# Side-chain changes in a minibinder against a YHS domain-containing protein

The site posed a mixed chemical problem: a binder had to cover exposed nonpolar side chains while accommodating the charged groups around them. The target was a YHS domain-containing protein from a Verrucomicrobiales bacterium, and the binder was a 78-residue, two-helix minibinder. All structures were predicted, and every judgment of binding was computed from them rather than measured.

Target sequence: MLPFLLTIYDSFGESFLAMRFSLMLSGLAFSVCFALAQEQKLCPLMIEDEIDSEEYVEYKGKKIFMCCGSCVKKFKKDPDYYVKLTSNLLPQIDKSLLENKVELIGQKFCMVYEDRIISPKSYAHEYNGKKYYFWSTTAVRKFKAKPEFYIERAKKNSNIKKLALKK

Starting binder: DEEVERLKAQIGIAQFQIRVAEETIRDLQMMIRNARQNGESEERIRYLEMLYRLAQAIKPMTIARLAKLKKKLRHEFE

Co-folded model of the target and the binder:
């Protein structure tokens, strides 16, 4: 809390103001706008969400940012897979850092939370002889309650999801 | 779990900080009004007006942080 100088000038009502501004400023992150054209902007796991500078993981000497702690936890379960799938969102990761032996599966997004990337290590559930992947156990429960709804929705939305990844 | 409890605590703090900002804005409005009525120096009135603008700027920043914290908490249950 650097700028106390604005509030220390007067001993009466001003010390009360100094305390108020200290309380208001406490816990606010310094928002430094790094407007570099090659900086990461979006979470690689929740691809519609902006990154948070406090939420990151080290990967091969690079910081990879996410939008929340939930994404950090899931990234750590399959980092090579997520980086390979979403490398177009990660300008700090060049092609030499990608793992060649990682194979991408056909399903890229959760069947229930369709803005969220899944991996082969994500929650899985078989329905009518086909394996589906999910962001969470909550997503699995929602799918089980009305599986045909989510399957039909995913079919209708497939072109939209393809365009989102190209961006 | 630990992350959920941390987020709940941070949400409570942000809500409190918004209330402090609102109260501080009201008090500064009154102090500026009184300073003008009492013929206090233009330098003091300008100083109070600067603090008023600062509190007005801090409030929406804290509201934006509160919205982000609530989104993070929602993600923990999805």
């Amino acid at each position: 809390m650097l700028p106390f100088l604005l509030t220390i000038y007067d001993s009466f009502g001003e010390s009360f103001l100094a305390m108020r501004f200290s309380l208001m400023l406490s816990g606010l992150a310094f928002s430094v706008c790094f407007a570099l054209a090659q900086e990461q902007k979006l979470c690689p796991l929740m691809i519609e969400d902006e990154i948070d500078s406090e939420e990151y993981v080290e990967y091969k000497g690079k910081k990879i940012f996410m939008c929340c702690g939930s994404c950090v936890k899931k990234f750590k379960k399959d980092p090579d897979y997520y980086v390979k799938l979403t490398s177009n969102l990660l300008p700090q990761i060049d092609k030499s850092l990608l793992e060649n032996k990682v194979e991408l599966i056909g399903q890229k997004f959760c069947m229930v939370y369709e803005d969220r990337i899944i991996s082969p290590k994500s929650y899985a559930h078989e329905y009518n002889g086909k394996k589906y992947y999910f962001w969470s156990t909550t997503a699995v429960r929602k799918f089980k309650a009305k599986p045909e709804f989510y399957i039909e929705r995913a079919k209708k939305n497939s072109n939209i999801k393809k365009l989102a990844l190209k961006k | 779990d630990e992350e959920v409890e941390r987020l709940k605590a941070q949400i409570g703090i942000a809500q409190f900080q918004i209330r402090v900002a609102e109260e501080t804005i009201r008090d500064l409005q009154m102090m500026i009004r009184n300073a003008r009525q009492n013929g206090e120096s233009e330098e003091r009135i300008r100083y109070l007006e600067m603090l008023y603008r600062l509190a007005q700027a801090i409030k929406p920043m804290t509201i934006a942080r509160l919205a982000k914290l609530k989104k993070k908490l929602r993600h923990e249950f999805e």

In the starting model, binder V20, A21, T24 and L28 in helix 1 and L51, L54, A55 and I58 in helix 2 covered a patch around target L17, F21, M24 and L25. Binder K71, K72 and E78 formed salt bridges near the binder's C terminus. Each mutant was built on and compared with the template, the best design up to that point. Below, residues belong to the binder unless assigned to the target.

## Y47F + H75Y

In helix 2, Y47 grazed target Y9 and E14, and H75 rested on target M46 and C68. Predicted affinity was essentially unchanged, and the template was kept. F47 met target I8 and F12, while Y75 added contact with target R116 and a hydrogen bond to target D49, without net benefit.

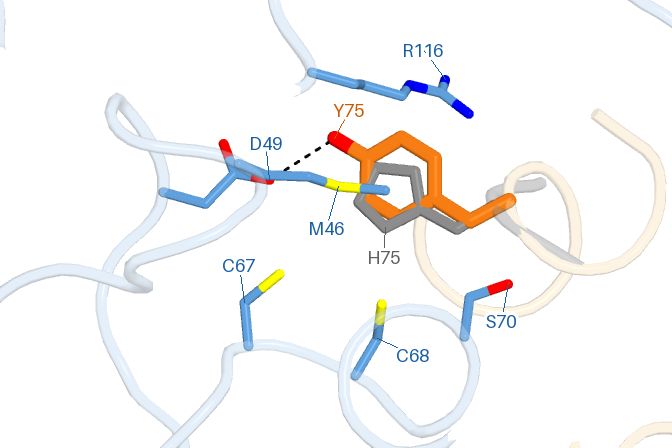
H75Y near target M46, D49, C68 and R116, with the old side chain gray, the new one orange and target residues blue. Here and below, any dashes link polar atoms that lie close in one sampled model; the text counts only contacts that most of the models share.

## Q37R

Q37 in helix 1 had no consistent partner on the target. The mutant came out level in the prediction and was set aside. Arginine found no partner either, which probably explained the tolerance.

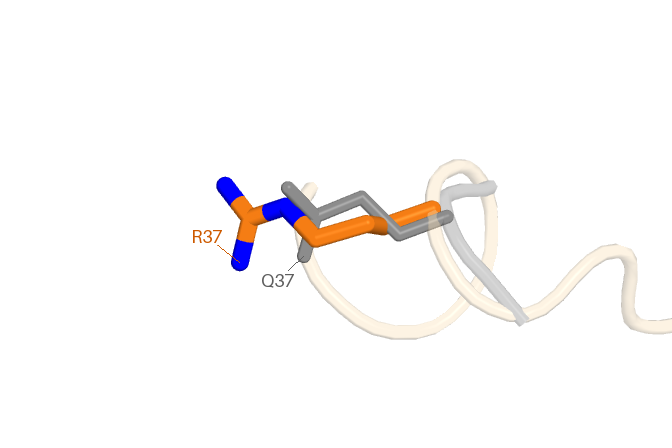
Q37R, with no target residue near enough to draw.

## R65K

R65 in helix 2 lightly touched target G27 and L28. The change left predicted affinity about the same and was not kept. K65 hydrogen-bonded to the backbone of target G27, perhaps offsetting a lost bond between the F77 backbone and target T138.

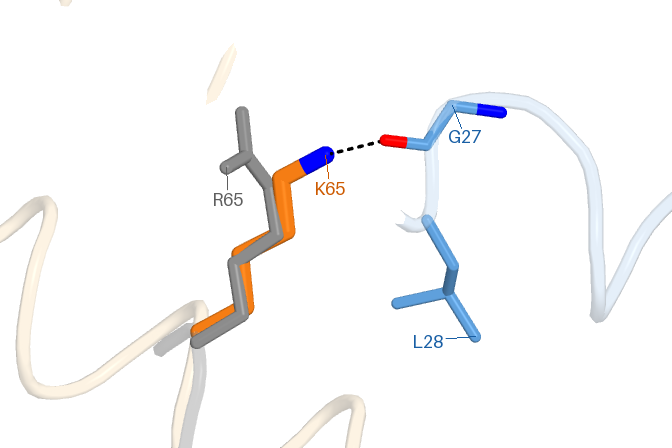
R65K beside target G27 and L28.

## L28F + K72A

L28 in helix 1 lay against target L17, while K72 in helix 2 paired with target D52 and E55 and touched target C68. This mutant came out far behind in the prediction. It could not be placed reliably on the target, so its contacts were unknown. Crowding by phenylalanine, loss of the lysine's charge, or both could have been responsible.

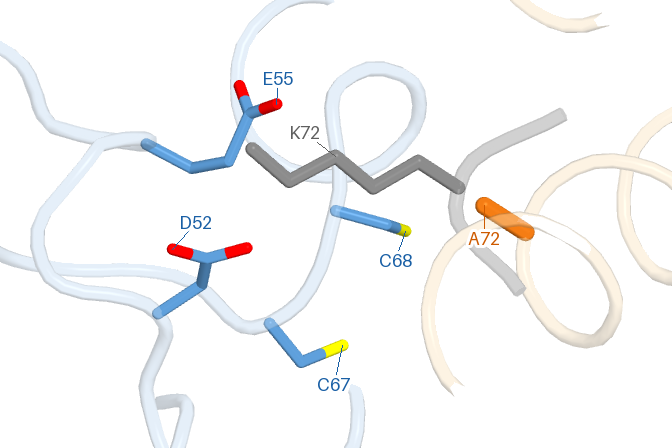
K72A with target D52, E55, C67 and C68.

## E76M

E76, late in helix 2, skimmed target G69, S70 and K73. The prediction hardly distinguished mutant from template, so the template stood. M76 only brushed target S70, and contacts of H75 with target C68 and F77 with target T138 disappeared at no evident cost.

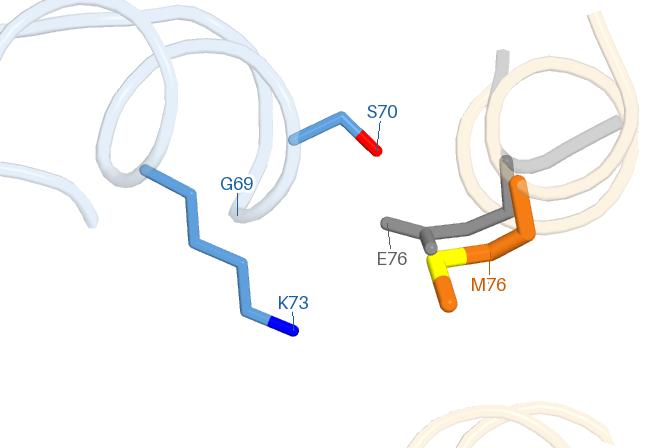
E76M near target G69, S70 and K73.

## I13F + K71R

I13 in helix 1 lacked a stable target contact, and K71 in helix 2 formed a salt bridge with target D49. Predicted affinity was higher, and the mutant became the template. F13 settled against target S26, and R71 kept the bridge. Elsewhere, R6 paired with target E55 and F16 met target L23. The larger ring may have extended the packing of helix 1, but neither change was tested alone.

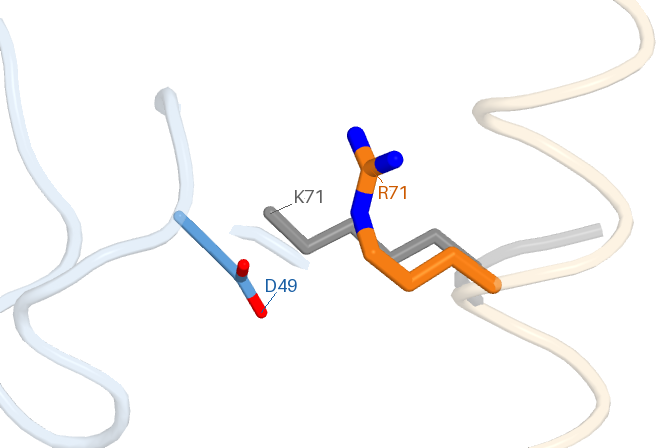
K71R beside target D49.

## E23T

E23 in helix 1 made only glancing contact with target R20. The mutant came out behind in the prediction and was dropped. T23 stayed similarly marginal. M61 gained target F30, but M31 lost target F16 and Y47 lost target F12. Removing a negative charge near the arginine may have mattered even without a salt bridge.

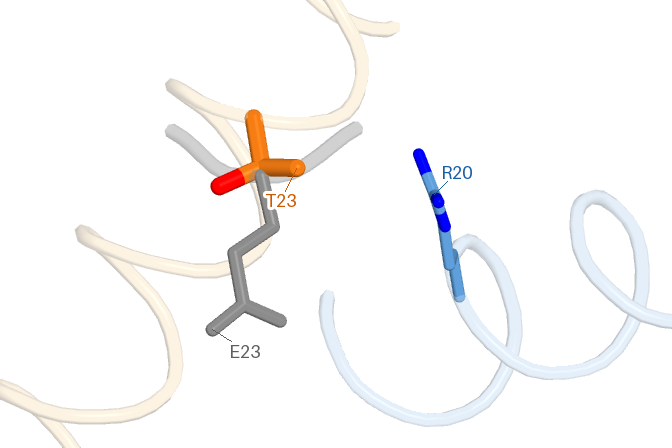
E23T next to target R20.

## E78Y

The terminal loop residue E78 lay against target Y113, formed a salt bridge with target R116 and hydrogen-bonded through its backbone to target S136. With tyrosine, predicted affinity was lower, so glutamate stayed. Y78 preserved the contacts with target Y113 and S136 but offered target R116 only a backbone hydrogen bond, probably a poor substitute for an ion pair.

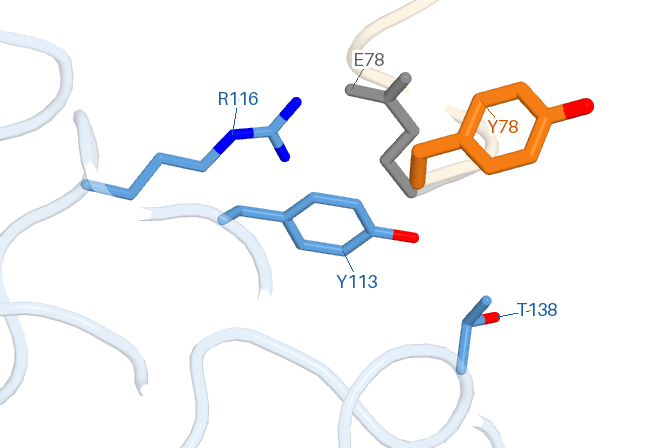
E78Y with target Y113, R116 and T138.

## Q10K

Q10 in helix 1 just reached target E54. The mutant came out ahead in the prediction and was carried forward as the template. K10 formed a salt bridge with that glutamate, suggesting that a complementary charge had turned a marginal contact into a useful one.

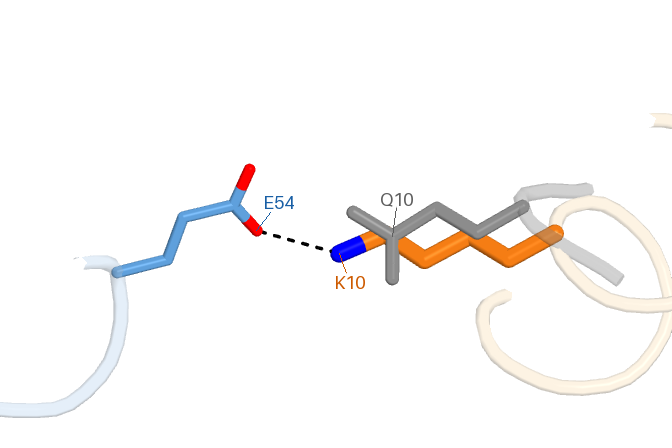
Q10K beside target E54.

## M31N + Y47W

In the template, M31 in helix 1 contacted target F16, and Y47 in helix 2 rested on target I8 and F12. The pair lowered predicted affinity and was discarded. N31 had no lasting contact, and W47 merely grazed target E14. Lost nonpolar packing was the likely cause, although the cost could not be divided between the changes.

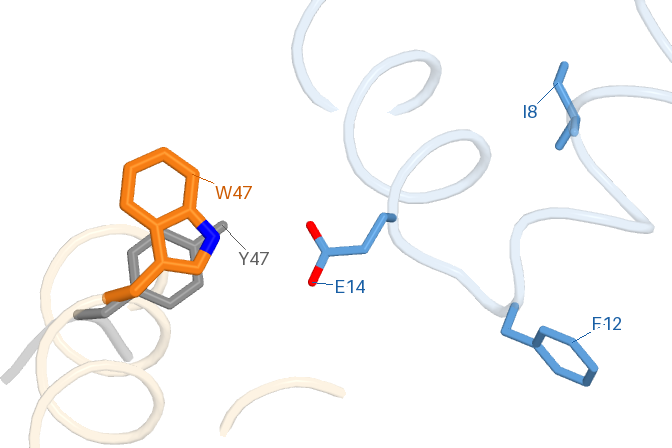
Y47W near target I8, F12 and E14.

## E23D + E78W

The E23 backbone hydrogen-bonded to target R20, while E78 engaged target Y113 and S136 and paired with target R116. Predicted affinity was far lower, and neither change was kept. D23 retained the backbone bond, but W78 only leaned on target Y113, without the salt bridge or backbone hydrogen bonds. Those losses plausibly contributed, as may the shorter reach of aspartate.

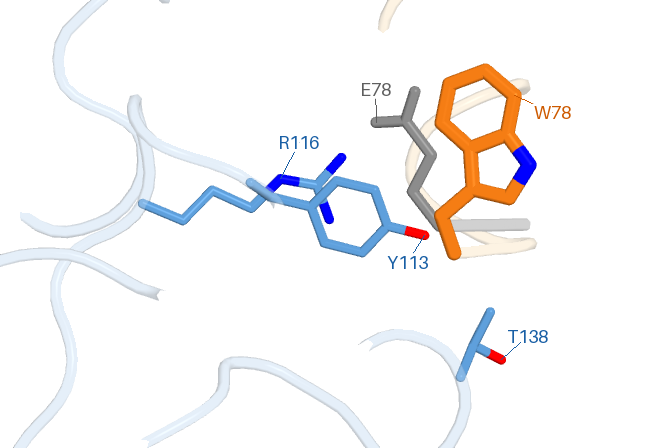
E78W with target Y113, R116 and T138.

## L54I

L54 in helix 2 sat against target F21. Its isomer roughly tied with it in the prediction, leaving the template in place. I54 still covered target F21 and also reached target F4, while H75 lost a hydrogen bond to target D49. Either aliphatic shape apparently suited this position.

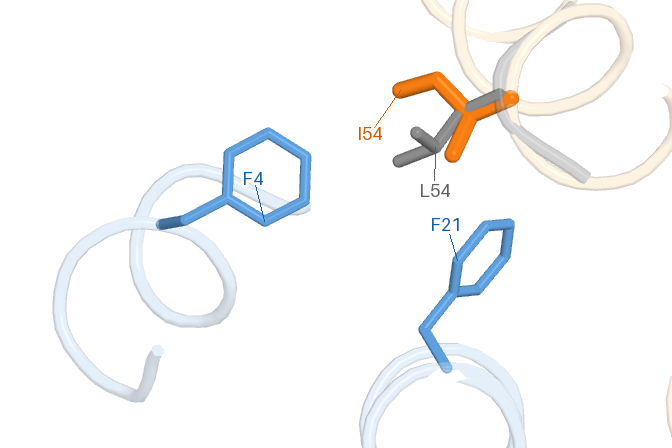
L54I near target F4 and F21.

## H75T

H75 in helix 2 now contacted target M46 and R116 and hydrogen-bonded to target D49 and R116. Threonine gave higher predicted affinity and entered the template. T75 kept the packing without the hydrogen bonds, and R71 gained a salt bridge to target D115, despite approaching the like charge of target R116. The smaller residue may have made room for that bridge, though several contacts elsewhere were lost.

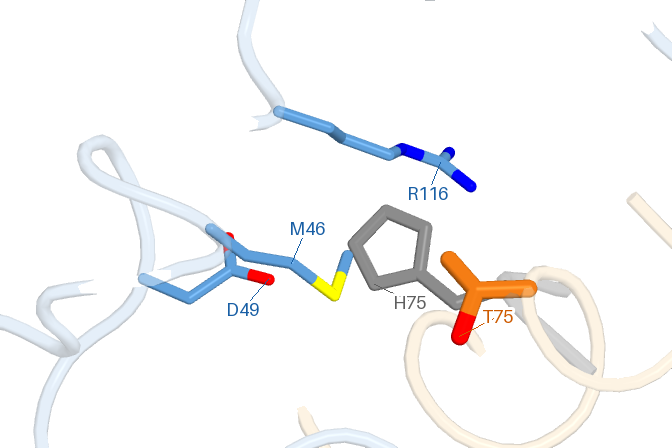
H75T with target M46, D49 and R116.

## I32V

I32 in helix 1 made no persistent contact with the target. Predicted affinity barely moved, and isoleucine was retained. Valine was equally uninvolved, so the missing methyl group presumably mattered little to the interface.

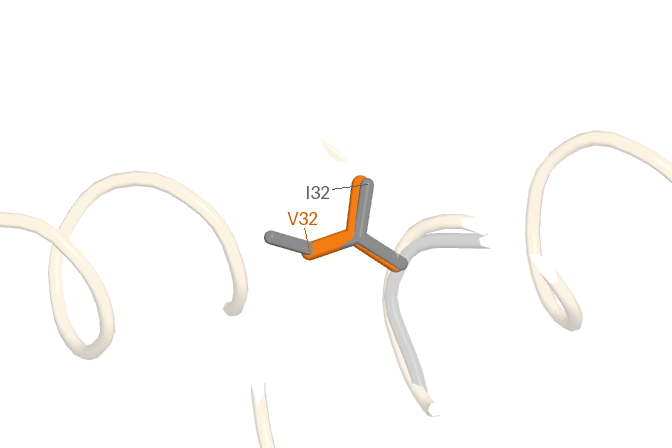
I32V, with no target residue within drawing range.

## L28T

L28 in helix 1 nestled against target L17 and F21. The prediction put this mutant far behind, and it was rejected. T28 scarcely reached target L17, and the E23 backbone lost its bond to target R20. Threonine was probably too short and polar to cover this nonpolar surface.

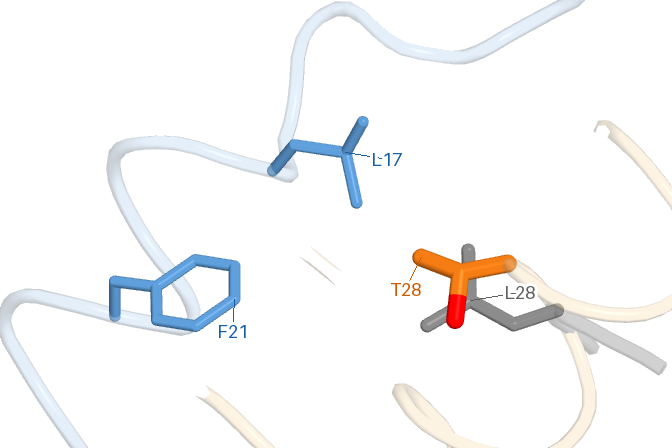
L28T beside target L17 and F21.

## E23L

E23 again contacted target R20 through a backbone hydrogen bond. Predicted affinity was much lower with leucine, so the template remained. The backbone bond survived, but R6 lost its salt bridge to target E54. Loss of charge was a possible cause, as with E23T, but the local contacts did not explain so large an effect.

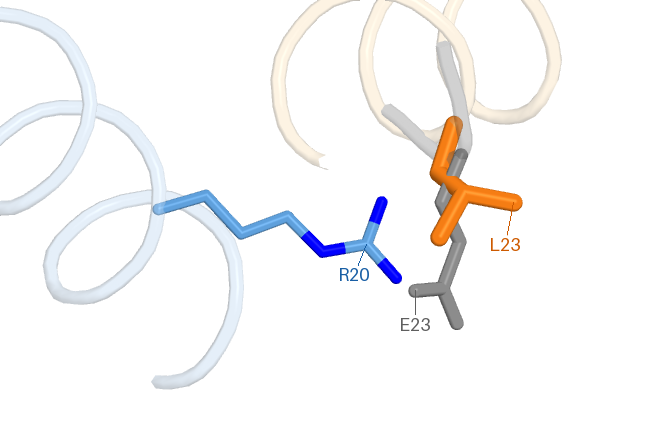
E23L next to target R20.

## I58F

I58 in helix 2 fitted against target F21, M24 and L25. The mutant fell behind in the prediction and was not adopted. F58 contacted target L25 and L28 instead, while A55 gained target M24. The ring seemed too bulky for the space that isoleucine had filled.

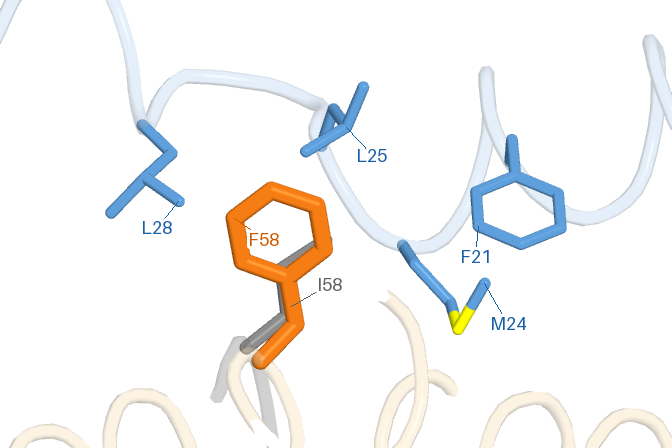
I58F among target F21, M24, L25 and L28.

## Q10K + I13F + K71R + H75T

The best design carried these four changes and came out far ahead of the starting binder in the prediction, with a confidently modelled interface.

Final binder: DEEVERLKAKIGFAQFQIRVAEETIRDLQMMIRNARQNGESEERIRYLEMLYRLAQAIKPMTIARLAKLKRKLRTEFE

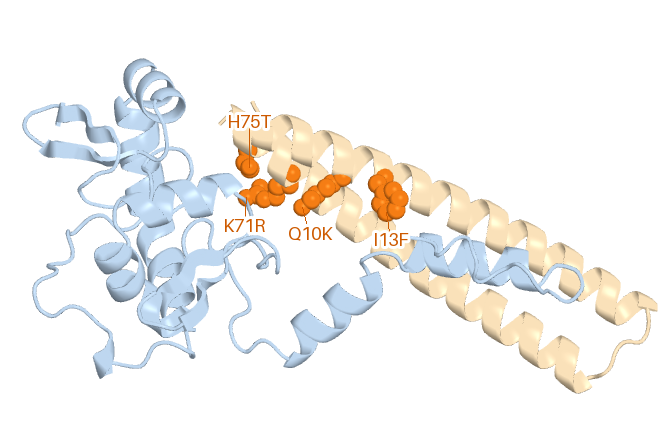
The final complex, with the target pale blue, the binder pale orange and side chains that differ from the start as orange spheres.

The predictions favored a nonpolar face over target L17, F21, M24 and L25, with leucine at binder position 28, isoleucine at 58 and either at 54. Around it, they favored complementary charges: K10 for target E54 and E78 for target R116, alongside the retained bridges from D27 to target R20 and K72 to target D52. Glutamate was preferred at 23 and compact threonine at 75, while F13 and R71 were supported only as a pair.

The predictions disfavored a small polar residue at 28, aromatic replacements at 58 or 78, uncharged replacements at 23, and the combinations L28F + K72A and M31N + Y47W. The changes at 32, 37, 65 and 76 made little difference. Overall, predicted affinity appeared to depend more on matching shape and charge than on adding contacts.